Antibody Fv variants against a Nitrobacteraceae transposase

The starting design was a 223-residue antibody Fv that sat against a mostly helical surface of a transposase from Nitrobacteraceae. Its light chain (LC) supplied most of the interface, and its heavy chain (HC) reached the target through CDR-H3. All structures and outcomes described here came from computation, and none was measured in an experiment.

Target sequence, possibly a single domain of the protein: MRKGRVLTDEIREKIEQLFASMQKPTAAKIARRLSLKENTVYWYALCNGLLSKKPPSYGRKPYQRNGITINPYTPEHDAMLTEMRIAGHGFTAIAEALTERFGIPRNPHSVHNRSIMLAATADESEAA

Starting design: VH: EVKLLESGPGLVQPSQTLSLTCTVSGFSLTSYHVSWVRQPPGKGLEWIAAIYYDGNKYYNSALKSRLSINRDTSKSQVFLKMNSLQTEDTAIYFCTRSTPWGFFDYWGPGTMVTVSS VL: DIQMTQSPPSLSASLGDKVTITCQASQDIIVFLAWYQQKPGKAPRQLIRYIKLLDLGTPSRFSGSGSGRDFSFSISNVASEDIASYYCLQDRRLPTFGAGTKLEIK

Modelled complex:
């Protein structure tokens, strides 16, 4: 059962304290300690300057699956997605903007799934 | 760090061709767009041309017939030419950078171009 | 082409005031709106992108809002260093700036 946990002031303070005090803080470690989703802690930390955005370290090429062309997110898609998430735009707005700018159809579910993937694969090498 | 620097002739006569150079450092011309933006004395900002990271070129619709933008990626330089200059082309000319997804994040200091007989 | 109608053309404010500048686009620009500050004799500086995202170094007293075609830029607690001209920019299509707003302190 997923808990729709709203970040209370108490929980936000705990996240910030752990980023300041842990030897090698990561969103994954803090999320596990506080019983939060990693995605939730990662985006909170980016939005509040507790982590720095890093350029994506790799990109994937288009490929075929069952006769359908799959267009993975490029480093440029990830960068724009990240900036718009930090700005507080919703997934629908991000999908529309990515589609407009890059010409590859994206939908809100695709953006959401990519946001989760970015949090899960992030190299969180520095706190801000 | 990221820098852009414009250079140009300063004073030119009507009907002549303006040649401007933007020299960039701290980034690759194959990764970012570069635009030219001008500002007549006491007036607002006007975007006039861009060359994209992929080499595609775009021009202000009202000026397109007089403009040419080019680059030399190995020298980190962007070039703007404007033909058939008029006194109304008197302005400060800026070069500026944008990411592939837009907006102008770094600007040069601008170079003044005066078109006068 | 997309026109940006910016108002007012000038503002006079006292220190500590809140001021608001508006821009209206002739077409929907999604989120492709930025705000620039230009101090006299200087190049423009990007303050805000994606309607409301503060660029690095932009004081938190600056803010942006809006959607679609109608956008606002506000400075709370106006300070003397805010004397400048302010421009909106749309970047959905070929970039176009608003006409600018000159802010003066009385």
């Amino acid at each position: 059962m997923r808990k729709g946990r709203v970040l209370t002031d108490e929980i936000r303070e705990k996240i910030e304290q752990l980023f300041a005090s842990m030897q090698k803080p990561t969103a994954a470690k803090i999320a596990r300690r506080l019983s939060l989703k990693e995605n939730t802690v990662y985006w909170y930390a980016l939005c509040n300057g507790l982590l720095s955005k890093k350029p994506p370290s790799y990109g994937r090429k288009p490929y075929q699956r069952n006769g359908i062309t799959i267009n993975p997110y490029t480093p440029e898609h990830d960068a724009m997605l990240t900036e718009m998430r930090i700005a507080g735009h919703g997934f629908t707005a991000i999908a529309e903007a990515l589609t407009e700018r890059f010409g590859i159809p994206r939908n809100p579910h695709s953006v959401h799934n990519r946001s989760i993937m970015l949090a899960a694969t992030a190299d969180e090498s520095e706190a801000a | 760090e990221v820098k852009l620097l414009e250079s140009g002739p300063g004073l030119v006569q009507p009907s002549q061709t303006l040649s401007l150079t933007c020299t960039v450092s701290g980034f690759s011309l194959t990764s970012y767009h570069v635009s030219w933006v001008r500002q007549p004395p006491g007036k607002g900002l006007e975007w006039i041309a861009a060359i994209y990271y992929d080499g595609n070129k775009y021009y202000n619709s009202a000026l397109k017939s007089r403009l040419s933008i080019n680059r030399d990626t190995s020298k980190s330089q962007v070039f703007l030419k404007m033909n058939s200059l008029q006194t109304e082309d008197t302005a400060i000319y800026f070069c500026t950078r944008s990411t592939p997804w837009g907006f102008f994040d770094y600007w040069g200091p601008g170079t003044m171009v005066t078109v006068s007989s | 082409d997309i026109q940006m109608t910016q108002s007012p053309p000038s503002l006079s404010a006292s220190l500590g005031d809140k001021v608001t500048i508006t821009c209206q686009a002739s077409q929907d620009i999604i989120v492709f709106l930025a705000w620039y500050q230009q101090k006299p004799g200087k190049a423009p500086r990007q303050l805000i992108r994606y309607i409301k995202l503060l660029d690095l170094g932009t004081p938190s007293r600056f803010s942006g809002s809006g959607s679609g075609r109608d956008f606002s830029f506000s400075i709370s607690n106006v300070a003397s260093e805010d004397i400048a001209s302010y421009y909106c920019l749309q970047d959905r299509r070929l970039p176009t700036f608003g006409a600018g707003t000159k802010l003066e302190i009385k």

Numbering runs sequentially along each chain and follows no antibody scheme. Binder residues are marked HC or LC, and unmarked residues belong to the target.

HC Trp101, LC Phe32 and LC Tyr50 gathered around the target's Met80, while LC Val31 and CDR-L2 covered the stretch from Glu83 to His89. Two acidic target residues had charged partners: Glu83 formed a salt bridge with LC Arg49, and Glu100 paired with LC Arg92 and LC Arg93. Each variant was made from the best design so far, called the reference, and was compared with it.

The first variant combined LC Tyr50Ala, LC Arg92His and LC Arg93Ala. The tyrosine, in CDR-L2, had rested on Met80, Glu83 and Met84, with a backbone hydrogen bond to His89, and both CDR-L3 arginines had paired with Glu100. This was a far poorer predicted binder, and it could not be placed reliably on the target. Losing a large ring along with the positive charges probably removed too much, although the cost could not be divided among the changes.

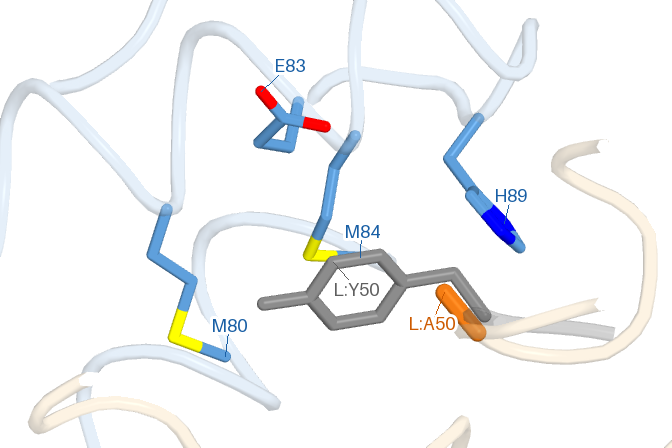
LC Tyr50Ala is shown with target Met80, Glu83, Met84 and His89, with the old side chain in gray, the new one in orange and the target residues in blue. Here and below, any dashes link polar atoms that lie close in one sampled model; only those that persist from model to model count as bonds in the text.

The next variant carried HC Trp101Thr, LC Ile30Leu and LC Lys52Arg. The tryptophan had spanned Glu76, Ala79, Met80, Arg101 and Phe102 and hydrogen-bonded to Glu83. The CDR-L1 isoleucine had touched Glu96, Ala97 and Glu100, and the CDR-L2 lysine had touched Ala87 and His89. The calculation strongly disfavored the combination and gave no dependable binding position. Threonine could cover little of the surface that tryptophan had occupied, a plausible cause that was not isolated.

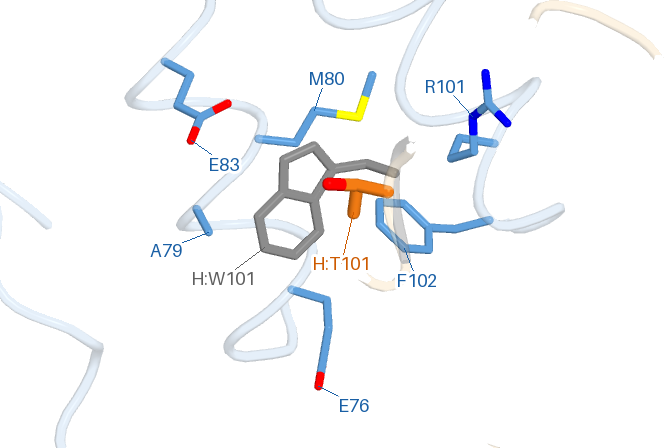
HC Trp101Thr is shown with target Glu76, Ala79, Met80, Glu83, Arg101 and Phe102, with the variant laid onto the reference pose.

LC Phe32Leu replaced a CDR-L1 ring that had lain against Met80, Ala97, Glu100 and Arg101. By the score the variant was about level with the reference, and it was not kept. Leucine only grazed Met80, Ala97 and Arg101, and HC Trp101 lost contact with Arg101 and Phe102. A new salt bridge between LC Asp91 and Arg101 may have offset the looser packing.

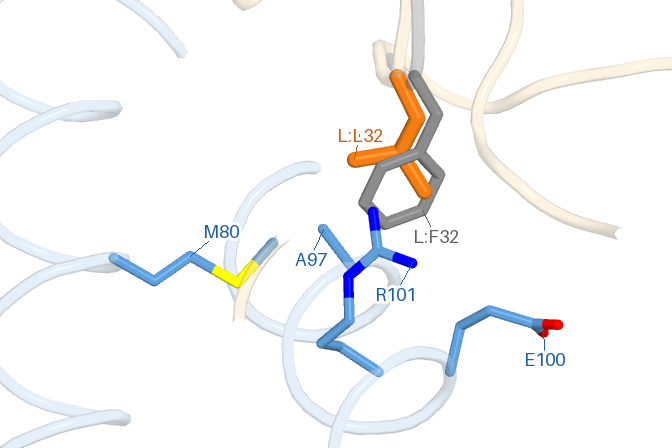
LC Phe32Leu is shown beside target Met80, Ala97, Glu100 and Arg101.

LC Leu53Gln changed a CDR-L2 residue that had nestled against Glu83, Ile86 and Ala87. The modelled interaction got weaker, and the placement of the Fv became uncertain. Ile86 and Ala87 offer a nonpolar surface, which probably suited leucine better than a polar amide.

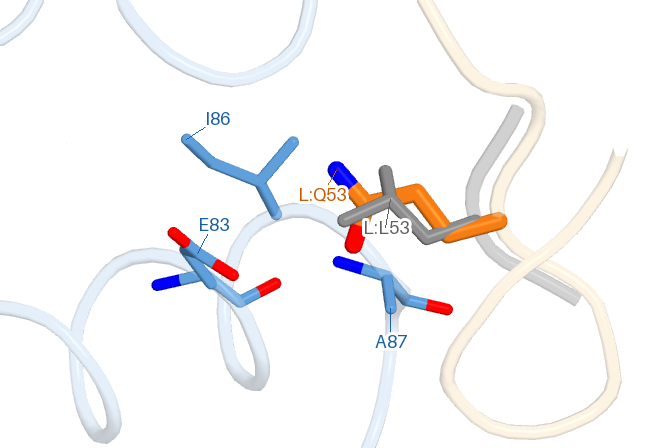
LC Leu53Gln is shown with target Glu83, Ile86 and Ala87.

LC Arg49Val altered the framework residue that had formed the salt bridge to Glu83. This variant was inferior by the score. No trustworthy pose emerged, but valine is short and uncharged, so loss of the charge pair was the likely reason.

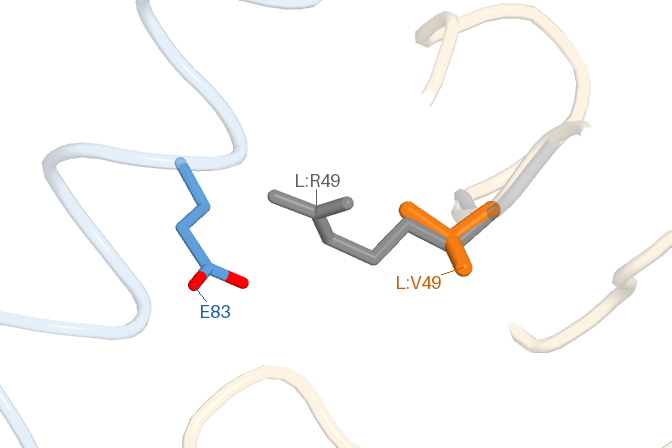
LC Arg49Val is shown near target Glu83, with the variant superimposed on the reference pose.

HC Trp101Tyr exchanged the CDR-H3 ring that had reached from Glu76, Ala79 and Met80 across to Arg101 and Phe102 and had hydrogen-bonded to Glu83. The result was a better predicted binder and became the reference. Tyrosine kept the packing on Glu76, Ala79 and Met80 but gave up the rest, while LC Ile51 came into contact with His89. The smaller ring may have let the Fv settle differently, though the contacts alone did not explain the gain.

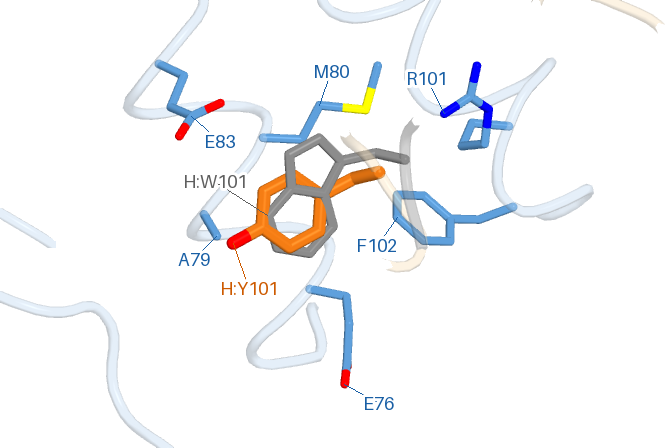
HC Trp101Tyr is shown among target Glu76, Ala79, Met80, Glu83, Arg101 and Phe102.

LC Lys52Leu replaced a lysine that now lay along Ala87, Gly88 and His89. The calculation disfavored it. Leucine made only glancing contact with Ala87 and His89, LC Ile51 came away from His89, and LC Leu53 lost Ile86. A branched, nonpolar side chain seemed to fit poorly where the target's helix gave way to a loop.

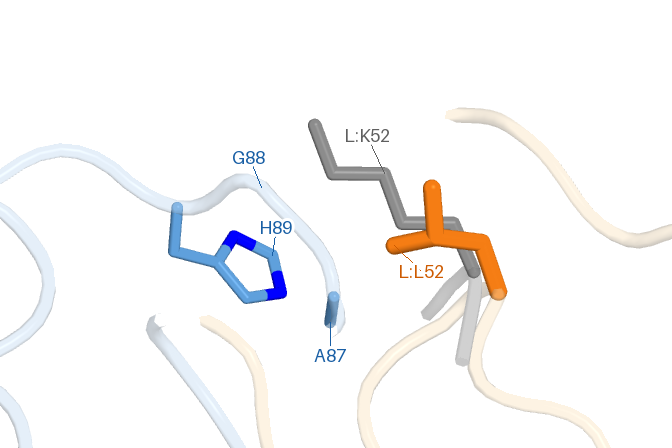
LC Lys52Leu is shown beside target Ala87, Gly88 and His89.

LC Arg92Lys changed a CDR-L3 residue that had both leaned on Glu100 and formed a salt bridge with it. The variant was superior by the score and was carried forward as the reference. Lysine stayed against Glu100 without the salt bridge, and LC Lys52 lost its contact with Ala87. These contacts offered no clear reason for the improvement, but they suggested that this particular salt bridge was dispensable.

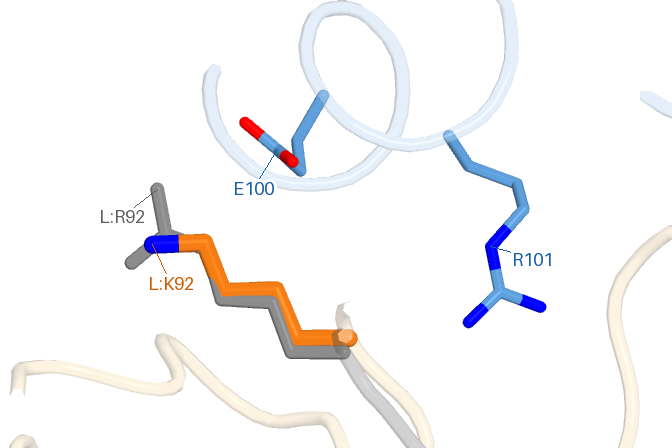
LC Arg92Lys is shown with target Glu100 and Arg101.

LC Ile30Arg, LC Phe32Tyr and LC Arg93His were then made together. The isoleucine had met Glu96, Ala97 and Glu100, the phenylalanine had met Met80, Ala97, Glu100 and Arg101, and the arginine by then only brushed Glu100. The modelled interaction became much weaker, with no well-defined pose. A long charged side chain and an added hydroxyl may have crowded the surface around Ala97, but no single change could be blamed.

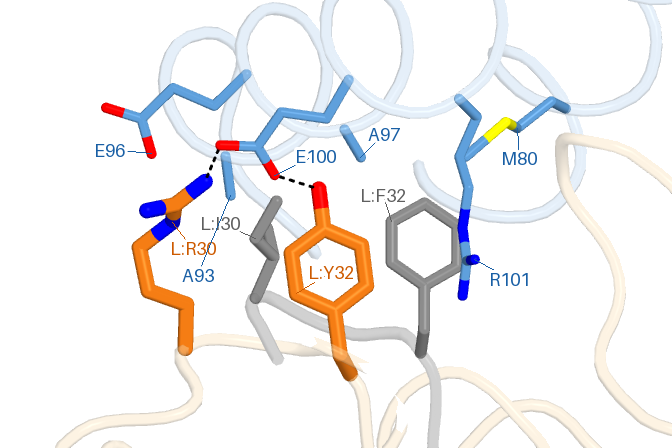
LC Phe32Tyr and LC Ile30Arg are shown with target Met80, Ala93, Glu96, Ala97, Glu100 and Arg101.

Another variant joined LC Val31Leu, LC Phe32Trp and LC Tyr50Arg. The CDR-L1 valine had touched Met84 and His89, the phenylalanine had linked Met80 to the helix bearing Glu100, and the tyrosine had covered Met80, Glu83 and Met84. It proved a far poorer predicted binder, and its position on the target was unresolved. Larger side chains in CDR-L1, together with a charge beside the methionines, plausibly disrupted a close nonpolar fit.

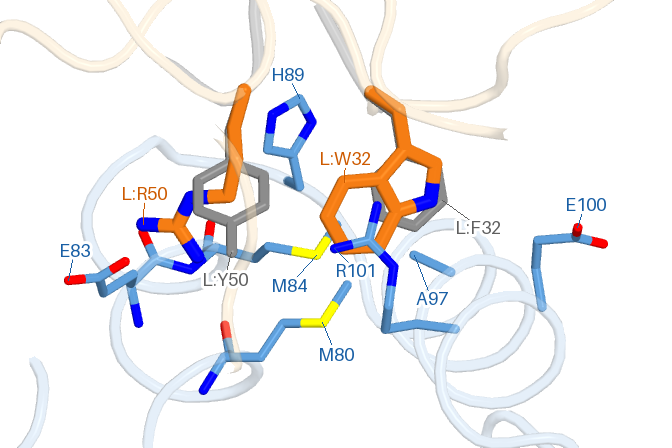
LC Tyr50Arg and LC Phe32Trp are shown on the reference pose with target Met80, Glu83, Met84, His89, Ala97, Glu100 and Arg101.

HC Ser98Gly changed a CDR-H3 residue that had no lasting contact with the target. The variant was disfavored by the calculation. Glycine made no lasting contact either, so any explanation was indirect. Its greater backbone freedom may have loosened the loop carrying HC Pro100 and HC Tyr101.

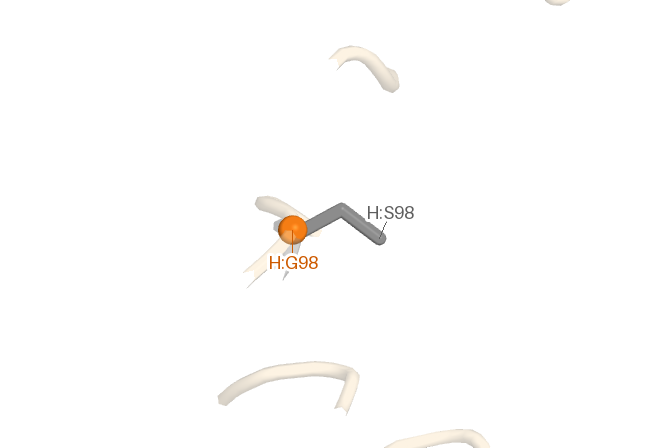
HC Ser98Gly is shown with no target residue close enough to be drawn.

HC Tyr101Glu came together with LC Arg49Ser and LC Tyr50Phe. The HC tyrosine had rested on Glu76, Ala79 and Met80, the arginine had paired with Glu83, and the LC tyrosine had covered Met80, Glu83 and Met84. By the score this variant was far inferior. The new glutamate touched Met80 and made a backbone hydrogen bond to Arg101, but its charge sat close to Glu83. Serine did not engage the target, phenylalanine preserved the contacts of LC Tyr50, and LC Lys52 regained Ala87. The likeliest problem was that Glu83 had lost a positive partner and acquired a negative neighbor.

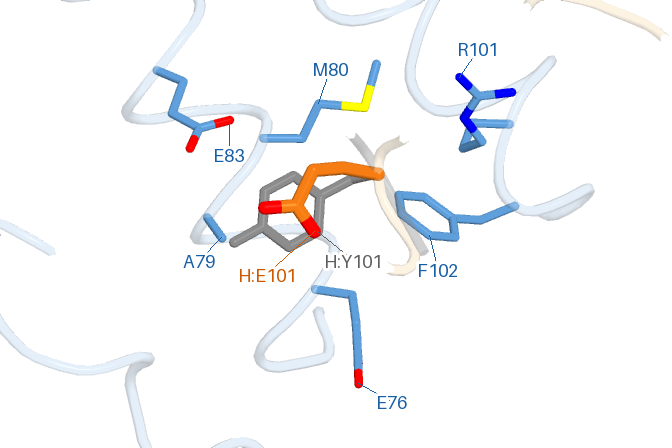
HC Tyr101Glu is shown with target Glu76, Ala79, Met80, Glu83, Arg101 and Phe102.

The following variant combined LC Ile30Leu, LC Tyr50Leu and LC Lys52Asn. The isoleucine had lain on Glu96, Ala97 and Glu100, the tyrosine on Met80, Glu83 and Met84, and the lysine on His89 alone. The modelled interaction got stronger, and all three changes entered the reference. LC Asn52 hydrogen-bonded to His89 and to the backbone of Ala87. LC Leu50 let go of Met80 but kept Glu83, Met84 and the backbone hydrogen bond to His89, while LC Leu30 touched only Glu100.

Elsewhere, HC Tyr101 left Glu76 and gained a hydrogen bond to Glu83, and LC Lys92 gained a backbone hydrogen bond to Arg101. LC Asp28 no longer sat near the like-charged Glu96, although LC Arg49 now approached Lys53. The new hydrogen bonds may have outweighed the lost packing, but the credit belonged to the changes as a group.

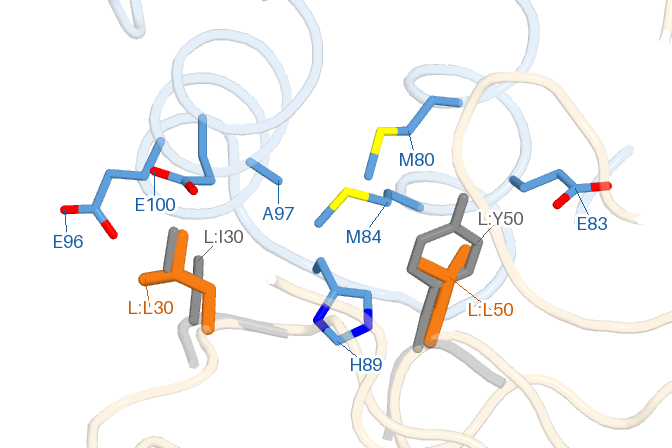
LC Tyr50Leu and LC Ile30Leu are shown with target Met80, Glu83, Met84, His89, Glu96, Ala97 and Glu100.

HC Tyr58Leu, HC Tyr101Ile and LC Asn52Lys were tried next. HC Tyr58, in CDR-H2, had made no persistent contact. HC Tyr101 had touched Ala79, Met80, Glu83 and Arg101, and the asparagine had bonded to Ala87 and His89. Predicted binding was essentially unchanged, so the reference stayed. Isoleucine lay against Ala79, Met80 and Glu83 and retained a backbone hydrogen bond to Arg101, lysine rested on Ala87 and His89, and HC Leu58 remained out of steady contact. LC Lys92 lost its backbone hydrogen bond to Arg101, but LC Asp91 gained a salt bridge there, and LC Arg49 was no longer close to Lys53. These gains and losses may have roughly cancelled.

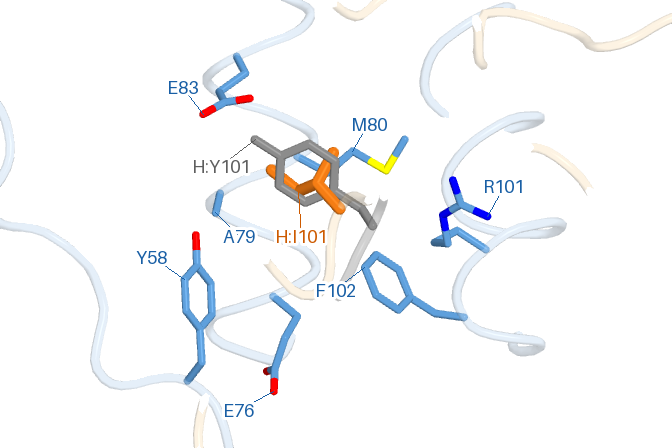
HC Tyr101Ile is shown with target residues including Glu76, Ala79, Met80, Glu83 and Arg101.

The best design overall carried HC Trp101Tyr, LC Ile30Leu, LC Tyr50Leu, LC Lys52Asn and LC Arg92Lys. It was a far better predicted binder than the starting design, and its interface was modelled with moderate confidence.

Final design: VH: EVKLLESGPGLVQPSQTLSLTCTVSGFSLTSYHVSWVRQPPGKGLEWIAAIYYDGNKYYNSALKSRLSINRDTSKSQVFLKMNSLQTEDTAIYFCTRSTPYGFFDYWGPGTMVTVSS VL: DIQMTQSPPSLSASLGDKVTITCQASQDILVFLAWYQQKPGKAPRQLIRLINLLDLGTPSRFSGSGSGRDFSFSISNVASEDIASYYCLQDKRLPTFGAGTKLEIK

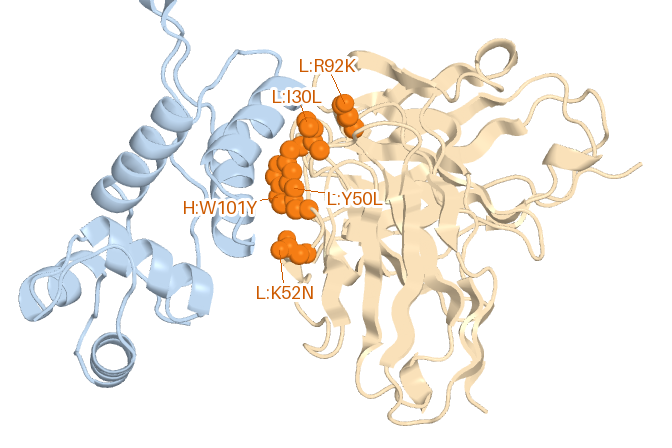
The whole final complex is shown with the target in pale blue, the binder in pale orange and the side chains that differ from the start as orange spheres.

Against this target, the predictions favored uncharged, largely nonpolar side chains over Ala79, Met80, Met84 and Ala87. Tyrosine was preferred to tryptophan at HC 101, where isoleucine was also tolerated alongside other changes. Valine at LC 31, phenylalanine or leucine at LC 32, and leucines at LC 50 and LC 53 completed the cover. Around it, the favored design had arginine at LC 49 to pair with Glu83, a hydrogen-bonding asparagine at LC 52 beside His89, and an aliphatic LC 30 with basic LC 92 and LC 93 facing Glu100.

The predictions disfavored removing the charge at LC 49, and placing glutamine at LC 53, leucine at LC 52 or glycine at HC 98. Less directly, because the evidence came from combined changes, they also argued against a negative charge near Glu83, small side chains at HC 101 or LC 50, and extra bulk or charge where CDR-L1 and LC 50 met the target.